The target is Gp66, with this sequence: MDFIFDSTRQALHVSFLILASEPRAKNVLRAALIRAMELEPELSEDQRKWLGQLTGSAAESTVNFSGLDMAEVRAQCAAVVSAVRTKLMDVERWAVIARFGQMGDTRDADGVKRYYFLAERAEAIQSLSRWLEPSLPGISILALDCLLARLYANHARATISFRDLERSFGASHMMYKRAYQKIEQRMREVEALAINRLTLYFEETGVITRTVECA

The starting minibinder has this sequence: MRKEIREYIVQLVRAFESFDSESALQLLVRRFNEYIDSLDENELDIAAEILSEYPEKKASFFEFILKFGPDAGERARELFSSLAERLKKE

Predicted starting complex, target first:
């Protein structure tokens, strides 16, 4: 199977997104990925760059589907996700699934889309809450779930305020703000460890191109 | 025991009255279902009594439970069926 991806982050983002999509329509799948990212109310810098790569508007790199049928693309994506589930430490796996996993949607009575974490992603997020709880005394598991939902949900800016947490769970909104900053930093560290571990595996198995200067 | 159960439920009710984030409320529903499934029969009766103090005609608390109900345990589903019947009689 040929190399498809330029980087570990690209491999993760594309693979989780493709496996959440219907399997039959090659051009429709690419369009669905673009449309899904365009419908997000705010994209992270990484997501914006990946969208540019998928549309061909980014100058630096693109996902190469040339020469592969959809079954081969989906098989490569399945191998990427399988590595996440089998090659990482527990917390590393939860962090990757929480960051790169997908959302489902439903429509309310007014036809407005509402978004929710798919089951595996919700489980990963709540496992991270349990993992963080001992290091954040005074913050309930319920408040931790909300802080992680704020961190990982990428629709609508900050729909949960720290003052909302104060009203619902007690304690100072400033305590939640400081905890959130600590959580952000901790999750960046865990994600970096996970990305480094997956990169070694993906280079070894040919999922991404090997670089001599990769640190 | 009754105080601890009330404190847990009050937090959830307040969140459901004020939060706009459906993804956050989804996670809270998953925690609530775990909590209800962990209660013995006496604790469950106390939880039902406390929840009946917070009827919410406009709140989607019951609707969020139903939306994620396939993931709810049998005891949680029984609790919500009982509460729905009480609210109709009121």
């Amino acid at each position: 199977m040929d190399f498809i991806f330029d980087s570990t982050r690209q491999a993760l983002h594309v693979s989780f997104l493709i496996l959440a999509s219907e399997p039959r329509a090659k051009n429709v799948l690419r369009a669905a990925l673009i449309r899904a990212m365009e419908l997000e109310p705010e994209l992270s810098e990484d997501q914006r760059k990946w969208l540019g790569q998928l549309t061909g508007s980014a100058a630096e790199s693109t996902v190469n589907f040339s020469g592969l049928d959809m079954a081969e693309v989906r098989a490569q994506c399945a191998a990427v996700v399988s590595a996440v589930r089998t090659k990482l430490m527990d917390v590393e796996r939860w962090a990757v699934i929480a960051r790169f996993g997908q959302m489902g949607d439903t429509r309310d009575a007014d036809g407005v889309k509402r978004y929710y974490f798919l089951a595996e992603r919700a489980e990963a997020i709540q496992s991270l809450s349990r993992w963080l709880e001992p290091s954040l005394p005074g913050i309930s598991i319920l408040a931790l779930d909300c802080l992680l939902a704020r961190l990982y949900a990428n629709h609508a800016r900050a729909t949960i305020s720290f003052r909302d947490l104060e009203r619902s769970f007690g304690a100072s909104h400033m305590m939640y703000k400081r905890a959130y900053q600590k959580i952000e930093q901790r999750m960046r560290e865990v994600e970096a460890l996970a990305i480094n571990r997956l990169t070694l595996y993906f280079e070894e198995t040919g999922v991404i191109t090997r670089t001599v200067e990769c640190a | 025991m009754r105080k601890e159960i009330r404190e847990y439920i009050v937090q959830l009710v307040r969140a459901f009255e004020s939060f706009d984030s459906e993804s956050a409320l989804q996670l809270l529903v998953r925690r609530f279902n775990e909590y209800i499934d962990s209660l013995d029969e006496n604790e469950l009766d106390i939880a039902a009594e406390i929840l009946s103090e917070y009827p919410e005609k406009k709140a989607s608390f019951f609707e969020f439970i139903l939306k994620f109900g396939p993931d709810a345990g049998e005891r949680a589903r029984e609790l919500f069926s009982s509460l729905a019947e009480r609210l109709k009689k009121e």

Every structure and binding outcome described here is a computational prediction, not a measurement.

Problem: Binder Gln26 rests against target Tyr116 and Phe117 and hydrogen-bonds to the latter's backbone. Binder Tyr35 has no lasting contact, and Lys67 grazes target Thr106. Does Gln26Val/Tyr35Ala/Lys67Glu improve binding?

Solution: No, a large regression is predicted. Val26 keeps only target Tyr116, although binder Asp20 gains a salt bridge to target Arg114. The lost hydrogen bond may contribute, or removing the Tyr35 ring may unsettle the binder's fold. The start remains the parent sequence, the best design so far, on which the next step builds.

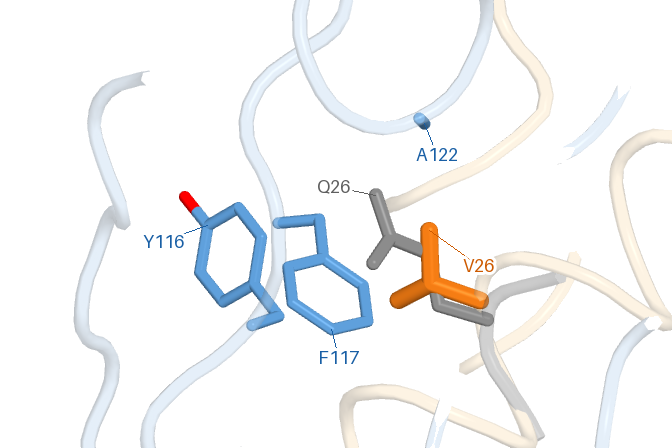
Gln26Val beside target Tyr116 and Phe117, with the old side chain gray, the new one orange and target residues blue. Each close-up shows one of several predicted models, with close polar atoms joined by dashes; the text follows the consensus of the predictions, so the two can differ.

Problem: Binder Glu22 and Ser23 touch target Arg114 and Phe117, respectively. Binder Leu27 nestles among target Phe117, Ala122, Gln126, Asp145 and Ala149, while binder Arg31 salt-bridges to target Asp145. Would Glu22Gln/Ser23Ala/Leu27Ala/Arg31Leu be a gain or a loss?

Solution: A large predicted loss, with no reliable placement of the binder. Shrinking Leu27 while removing the charge of Arg31 probably strips the second helix of much of its grip.

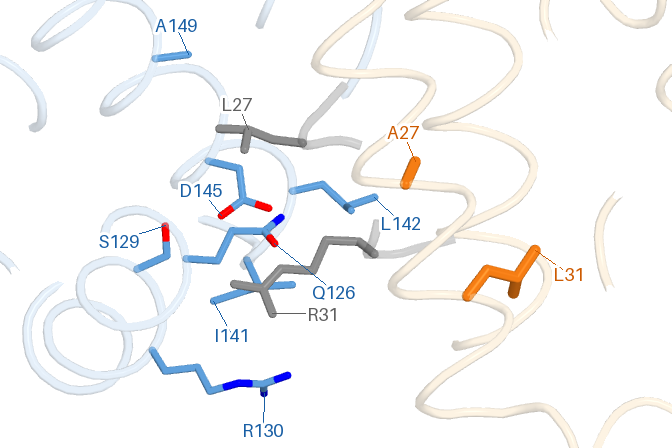
Arg31Leu/Leu27Ala overlaid on the parent pose, near target Gln126, Leu142 and Asp145.

Problem: Binder Leu12 touches target Leu142, and loop residue Phe19 covers a target patch including Cys146, Ile160 and Phe169. Binder Ser23 meets target Phe117, while Phe64 has no steady partner. Does Leu12Ile/Phe19Ile/Ser23Ala/Phe64Trp make the binder bind better?

Solution: Yes, predicted binding goes up, and this becomes the parent sequence. Ile12 and Ala23 keep the old partners, while Ile19 only skims its patch. Binder Ala15 and Ala24 now reach target Phe169 and Cys146, respectively, and binder Glu22 pairs with target Arg157. A smaller loop residue and a helix-favoring alanine may help the binder settle, but no mutation can be credited alone.

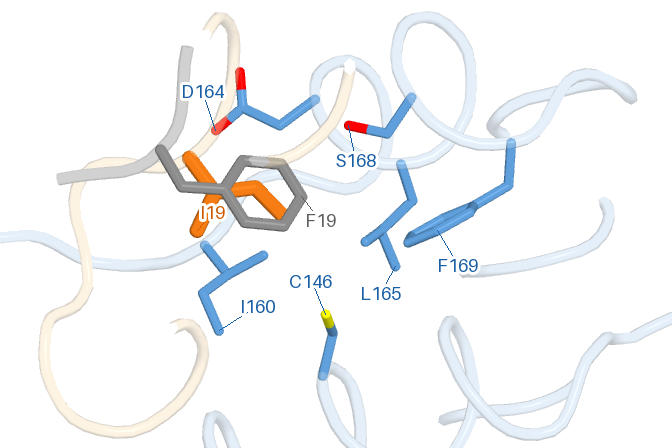
Phe19Ile beside target Cys146, Ile160 and Phe169.

Problem: Binder Leu27 sits by target Phe117 and Gln126, and Leu28 against target Leu142 and Cys146. In the binder's fourth helix, Lys67 hydrogen-bonds to the backbone of target Arg107, and Phe68 touches target Tyr116. In what direction, if any, would Leu27Thr/Leu28Glu/Lys67Arg/Phe68Val move binding?

Solution: Sharply downward in the prediction, which finds no dependable pose. Burying glutamate against a nonpolar patch is probably costly, as is shrinking two hydrophobic side chains.

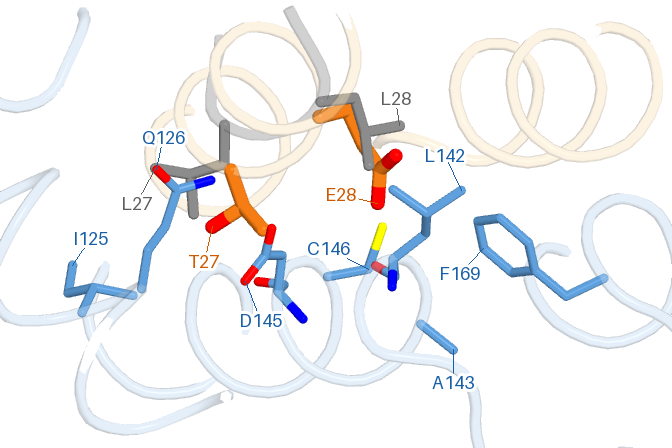
Leu27Thr/Leu28Glu overlaid on the parent pose, near target Gln126, Leu142 and Cys146.

Problem: Binder Ser18 brushes target Asp164, Arg167 and Ser168. Binder Arg31 pairs with target Asp145 and bonds to the backbone of target Gln126, while Phe68 meets target Tyr116. Is Ser18Glu/Arg31Tyr/Phe68His an improvement?

Solution: No, a large computed regression. Glu18 gains a salt bridge to target Arg167, but His68 loses contact. Tyr31 hydrogen-bonds to target Asp145, probably a poor substitute for arginine's charge pairing and backbone bond.

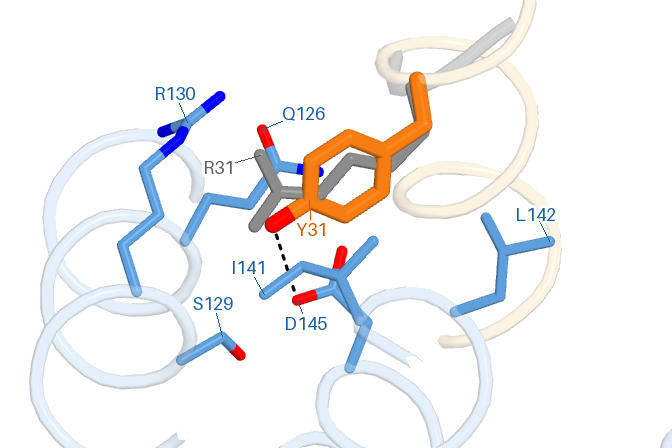
Arg31Tyr beside target Gln126 and Asp145.

Problem: Binder Ile9 has no regular contact, while Glu22 pairs with target Arg114 and Arg157. Binder Gln26 and Lys67 bond to the target backbone at Phe117 and Arg107. Would Ile9Leu/Glu22Val/Gln26Ile/Lys67Glu be a gain or a loss?

Solution: Neither one, as modelled, so the parent sequence stays. Val22 and Ile26 still touch target Arg114 and Tyr116, but those polar links disappear. A new salt bridge from binder Asp20 to target Arg114 may compensate.

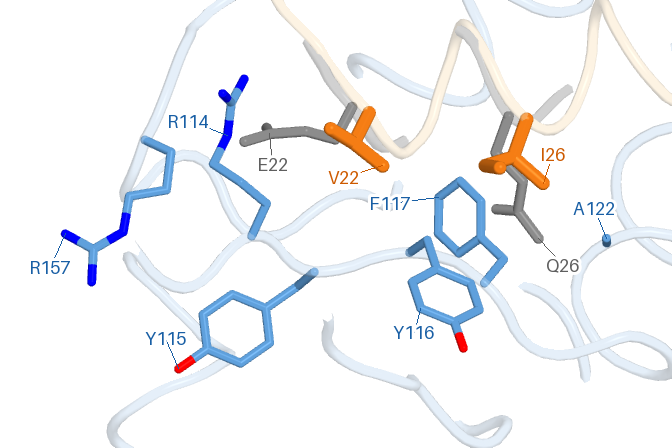
Glu22Val/Gln26Ile beside target Arg114, Tyr116 and Phe117.

Problem: Binder Gln11 lies on target Leu142 and Phe169, and Leu28 on target Leu142 and Cys146. Binder Arg30 touches target Ala122 and hydrogen-bonds to target Gln126. Does Gln11Gly/Leu28Tyr/Arg30His strengthen binding?

Solution: No, it is predicted to bind far worse, and no convincing complex forms. Glycine may loosen the first helix, and tyrosine may crowd a space suited to leucine.

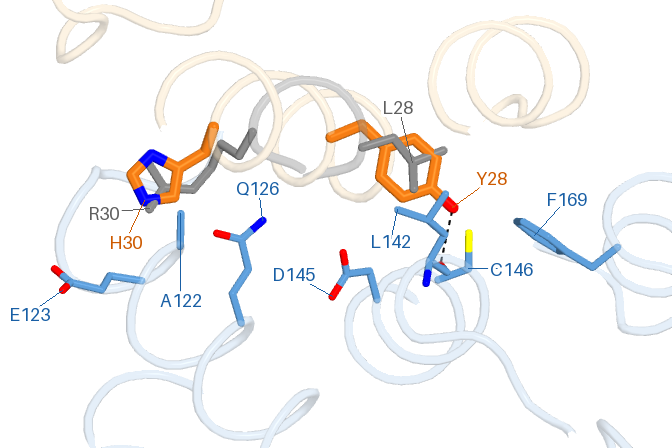
Arg30His/Leu28Tyr with target Gln126, Leu142 and Cys146.

Problem: Binder Arg14 touches target Ser168, Ser18 skims target Arg167, and Glu22 pairs with target Arg114 and Arg157. Which way, if any, would Arg14Ser/Ser18Tyr/Glu22Gln move binding?

Solution: Predicted binding stays put, as does the parent sequence. Ser14 retains target Ser168, Tyr18 leans on target Arg167, and Gln22 touches target Arg114 with neither salt bridge. Those bridges seem dispensable, or are offset by gains such as a hydrogen bond from binder Gln11 to target Ser140.

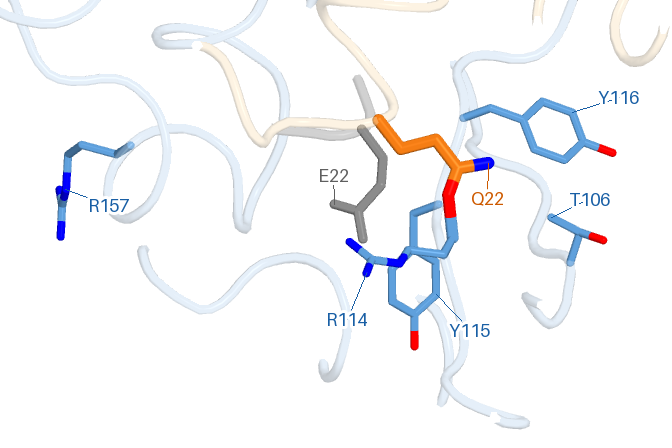
Glu22Gln beside target Arg114 and Arg157.

Problem: Binder Ser18 grazes target Arg167, Leu28 covers target Leu142 and Cys146, and Arg30 lies along target Ala122 and Gln126. Does Ser18His/Leu28Phe/Arg30Ser represent an improvement?

Solution: No, a predicted regression. His18 reaches target Arg167 and Phe28 keeps both partners, but Ser30 retains only a hydrogen bond to target Gln126. Binder Ala24 leaves target Cys146 and Ile160, suggesting that the larger ring nearby nudges the helix away.

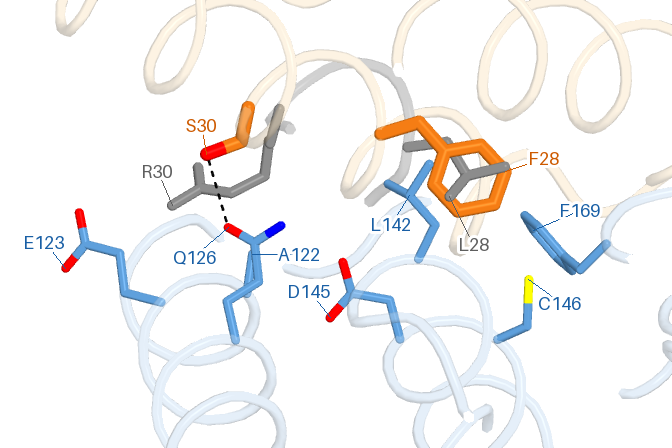
Leu28Phe/Arg30Ser beside target Gln126, Leu142 and Cys146.

Problem: Binder Ser18 lightly meets target Arg167, Glu22 bridges target Arg114 and Arg157, and Lys67 bonds to the backbone of target Arg107. Would Ser18Asn/Glu22Met/Lys67Glu bring a gain or a loss?

Solution: Neither is predicted, and the mutations are not kept. Asn18 hydrogen-bonds to target Arg167, and Met22 spreads over target Thr106, Arg114, Tyr115 and Tyr116. Binder Ala23 gains a backbone hydrogen bond with target Tyr115. Lost links at binder positions 22, 24 and 67 may cancel these gains.

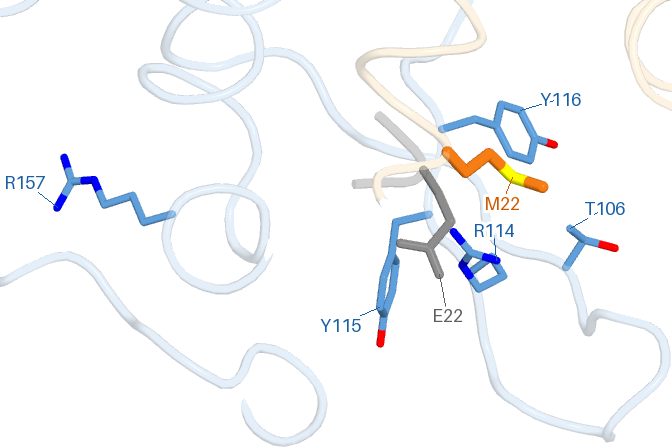
Glu22Met beside target Thr106, Arg114, Tyr115 and Tyr116.

Problem: Binder Gln11 touches target Leu142 and Phe169, Ile12 also meets target Leu142, and Glu34 salt-bridges to target Arg130. Does Gln11Glu/Ile12Leu/Glu34Tyr make binding tighter?

Solution: No, modelled binding is worse. Glu11 keeps both partners, but Leu12 only brushes target Leu142 and Tyr34 holds no contact. Losing the salt bridge and placing a charge beside hydrophobic residues are both plausible costs.

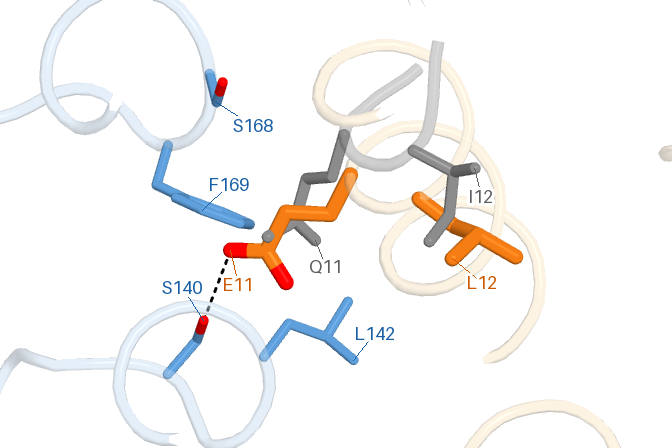
Gln11Glu/Ile12Leu beside target Leu142 and Phe169.

Problem: Binder Ala15 touches target Phe169, Leu28 rests on target Leu142 and Cys146, and Arg31 pairs with target Asp145. In what direction, if any, would Ala15Tyr/Leu28Ile/Arg31Asp move binding?

Solution: Downward, by prediction. Tyr15 adds contact with target Cys146, while Ile28 loses it. Asp31 finds a salt bridge with target Arg130 but sits near the negative target Asp145, so repulsion probably replaces an attraction there.

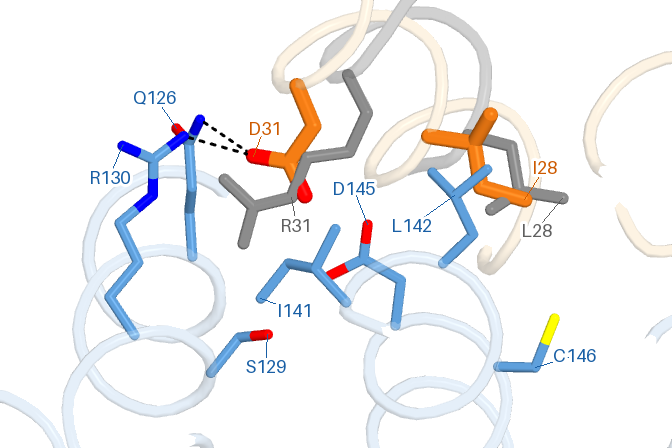
Arg31Asp/Leu28Ile beside target Arg130, Asp145 and Cys146.

Problem: Binder Tyr8 and Phe68 lean on target Leu142 and Tyr116, respectively. Binder Ser18 grazes target Arg167, and Asp20 grazes target Ala158. Is Tyr8Glu/Ser18Asn/Asp20Ile/Phe68Val an improvement?

Solution: No, a large regression is computed, and the binder's position becomes uncertain. Removing two aromatic rings may cost packing in separate parts of the interface, though there are no reliable new contacts to confirm this.

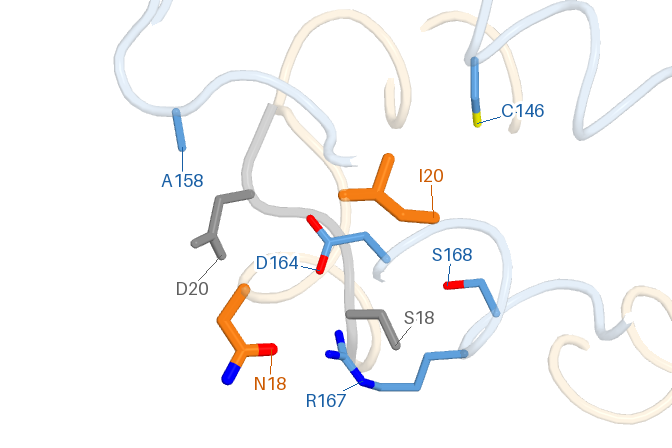
Asp20Ile/Ser18Asn with target Ala158, Asp164 and Arg167.

Problem: Binder Glu22 pairs with target Arg114 and Arg157, Gln26 contacts target Tyr116 and Phe117, and binder loop residue Tyr54 has no lasting partner. Would Glu22Met/Gln26Val/Tyr54Glu be a gain or a loss?

Solution: A predicted gain, making this the parent sequence. Met22 lies across target Thr106, Arg114, Tyr115 and Tyr116, the last also touched by Val26. Binder Ala23 bonds backbone to backbone with target Tyr115, and binder Asp20 pairs with target Arg114. Flexible, nonpolar methionine plausibly suits these strands, but it brings no net gain alongside Ser18Asn/Lys67Glu, so the accompanying mutations appear to matter.

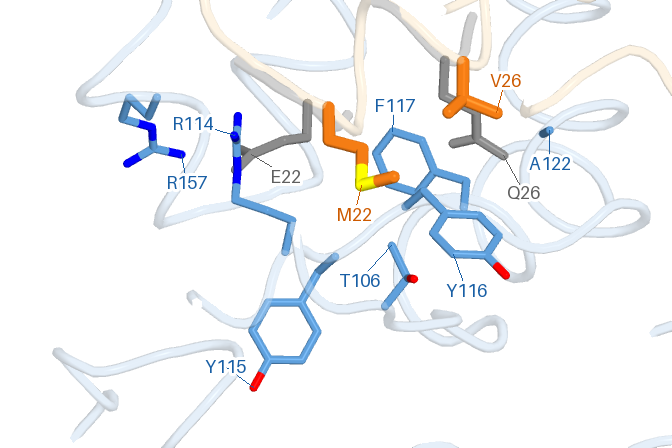
Glu22Met/Gln26Val beside target Arg114, Tyr115 and Tyr116.

Problem: Binder Ser18 skims target Asp164, Arg167 and Ser168, while binder Ser60 and Asp71 make no consistent contact. Does Ser18Asn/Ser60Glu/Asp71Gln make the binder bind better?

Solution: No, expected binding stays about the same, and the parent sequence stands. Asn18 rests on target Arg167, while Glu60 and Gln71 remain unengaged. That peripheral contact apparently adds little.

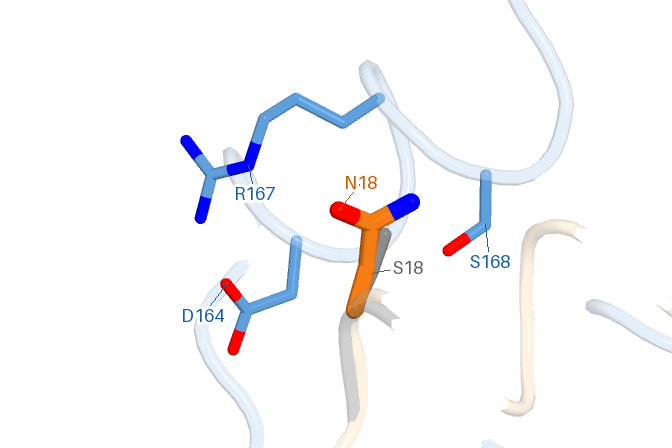
Ser18Asn beside target Asp164, Arg167 and Ser168.

Problem: Binder Arg14 touches target Arg167 and Ser168, and Ala15 meets target Phe169. Binder Leu27 lies against target Phe117 and Ala122, and Arg31 pairs with target Asp145. Which way, if any, would Arg14Leu/Ala15Arg/Leu27Arg/Arg31Asn shift binding?

Solution: Steeply downward, as computed, with no trustworthy bound arrangement. The new arginines probably force bulk and charge against nonpolar surfaces, while short, neutral asparagine cannot replace the salt bridge.

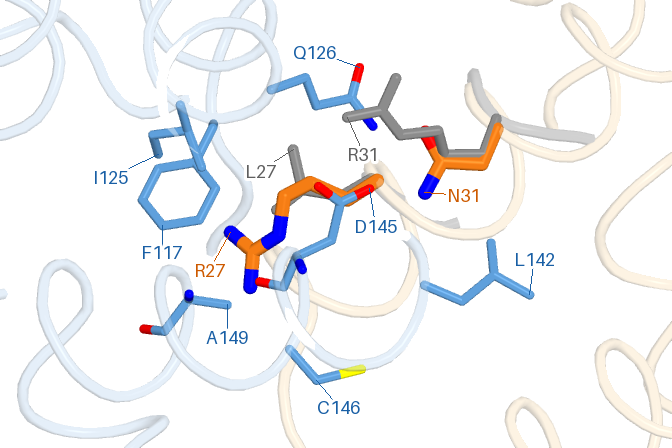
Arg31Asn/Leu27Arg overlaid on the parent pose, near target Phe117, Gln126 and Asp145.

Problem: Binder Tyr8 touches target Leu142, Ser21 meets target Ile160, and Leu28 covers target Leu142 and Cys146. Does Tyr8Leu/Ser21Leu/Leu28Tyr improve binding?

Solution: No, a large predicted regression. Leu8 loses contact, Leu21 keeps its partner, and Tyr28 adds a hydrogen bond to the backbone of target Leu142. Binder Met22 slips off target Thr106 and Tyr116, so accommodating the larger side chains may disturb packing elsewhere.

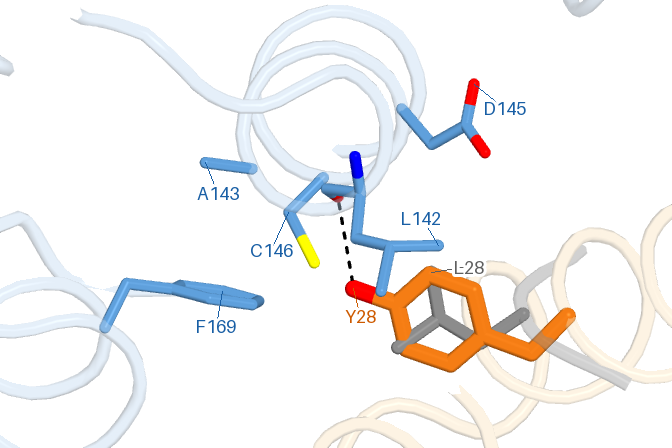
Leu28Tyr beside target Leu142 and Cys146.

Problem: Binder Ala23 shares a backbone hydrogen bond with target Tyr115 and, like binder Leu27, touches target Phe117. Binder Glu34 pairs with target Arg130. Would Ala23His/Leu27Tyr/Glu34Val be a gain or a loss?

Solution: A large modelled loss, leaving no credible pose. Two new rings probably overcrowd this close approach, and valine cannot form the salt bridge.

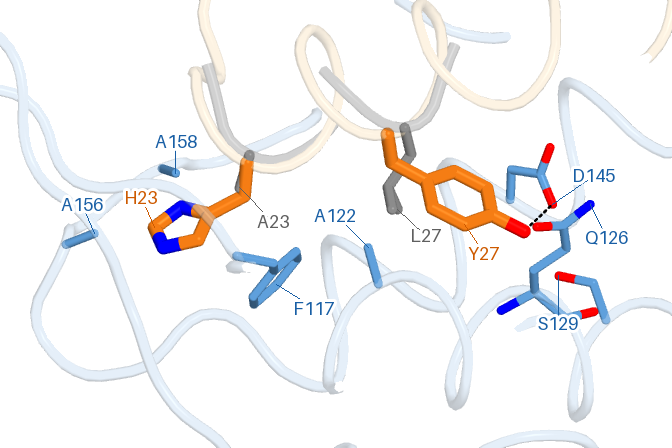
Leu27Tyr/Ala23His with target Phe117, Ala122 and Gln126.

The best design overall carries Leu12Ile/Phe19Ile/Ser23Ala/Phe64Trp and Glu22Met/Gln26Val/Tyr54Glu. It is predicted to bind better than the start, with a confidently modelled interface.

Its sequence is: MRKEIREYIVQIVRAFESIDSMAALVLLVRRFNEYIDSLDENELDIAAEILSEEPEKKASFFEWILKFGPDAGERARELFSSLAERLKKE

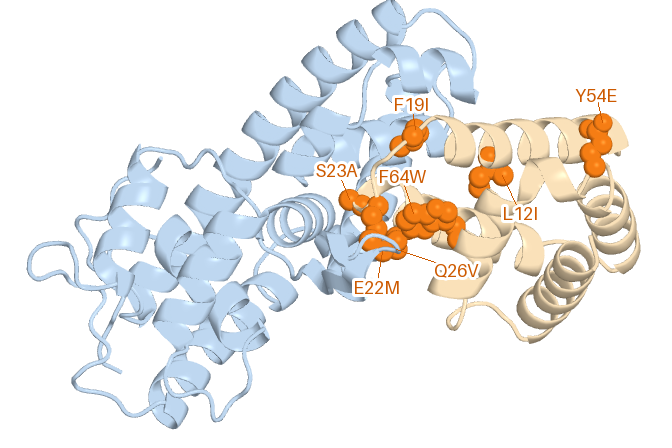
The final complex, with the target pale blue, the binder pale orange and side chains that differ from the start as orange spheres.

Against Gp66, the predictions favor an interface centered on the binder's second helix, although mutations always come in groups and individual roles are inferred. Leucine suits binder position 27, against target Phe117, Ala122 and Gln126, and position 28, against target Leu142 and Cys146. Complementary polar groups lie alongside: binder Arg30, Arg31 and Glu34 engage target Gln126, Asp145 and Arg130, respectively. Every step that alters any of these five binder residues lowers predicted binding.

Toward the target's strands, the favored binder combines flexible Met22, small Ala23, nonpolar Val26 and aromatic Phe68, with acidic Asp20 facing target Arg114. On the binder's first helix, Tyr8 and Ile12 provide hydrophobic cover for target Leu142, and uncharged Gln11 and Ala15 meet target Phe169. Binder positions 14, 18, 22, 26 and 67 tolerate some variety.

The predictions argue against charges, aromatic rings or smaller side chains in place of the two central leucines, against giving up the positive charge of Arg31, and against replacing binder Tyr8 or Phe68. In these models, an extra hydrogen bond or salt bridge at the rim does not rescue a design whose central contacts are disturbed.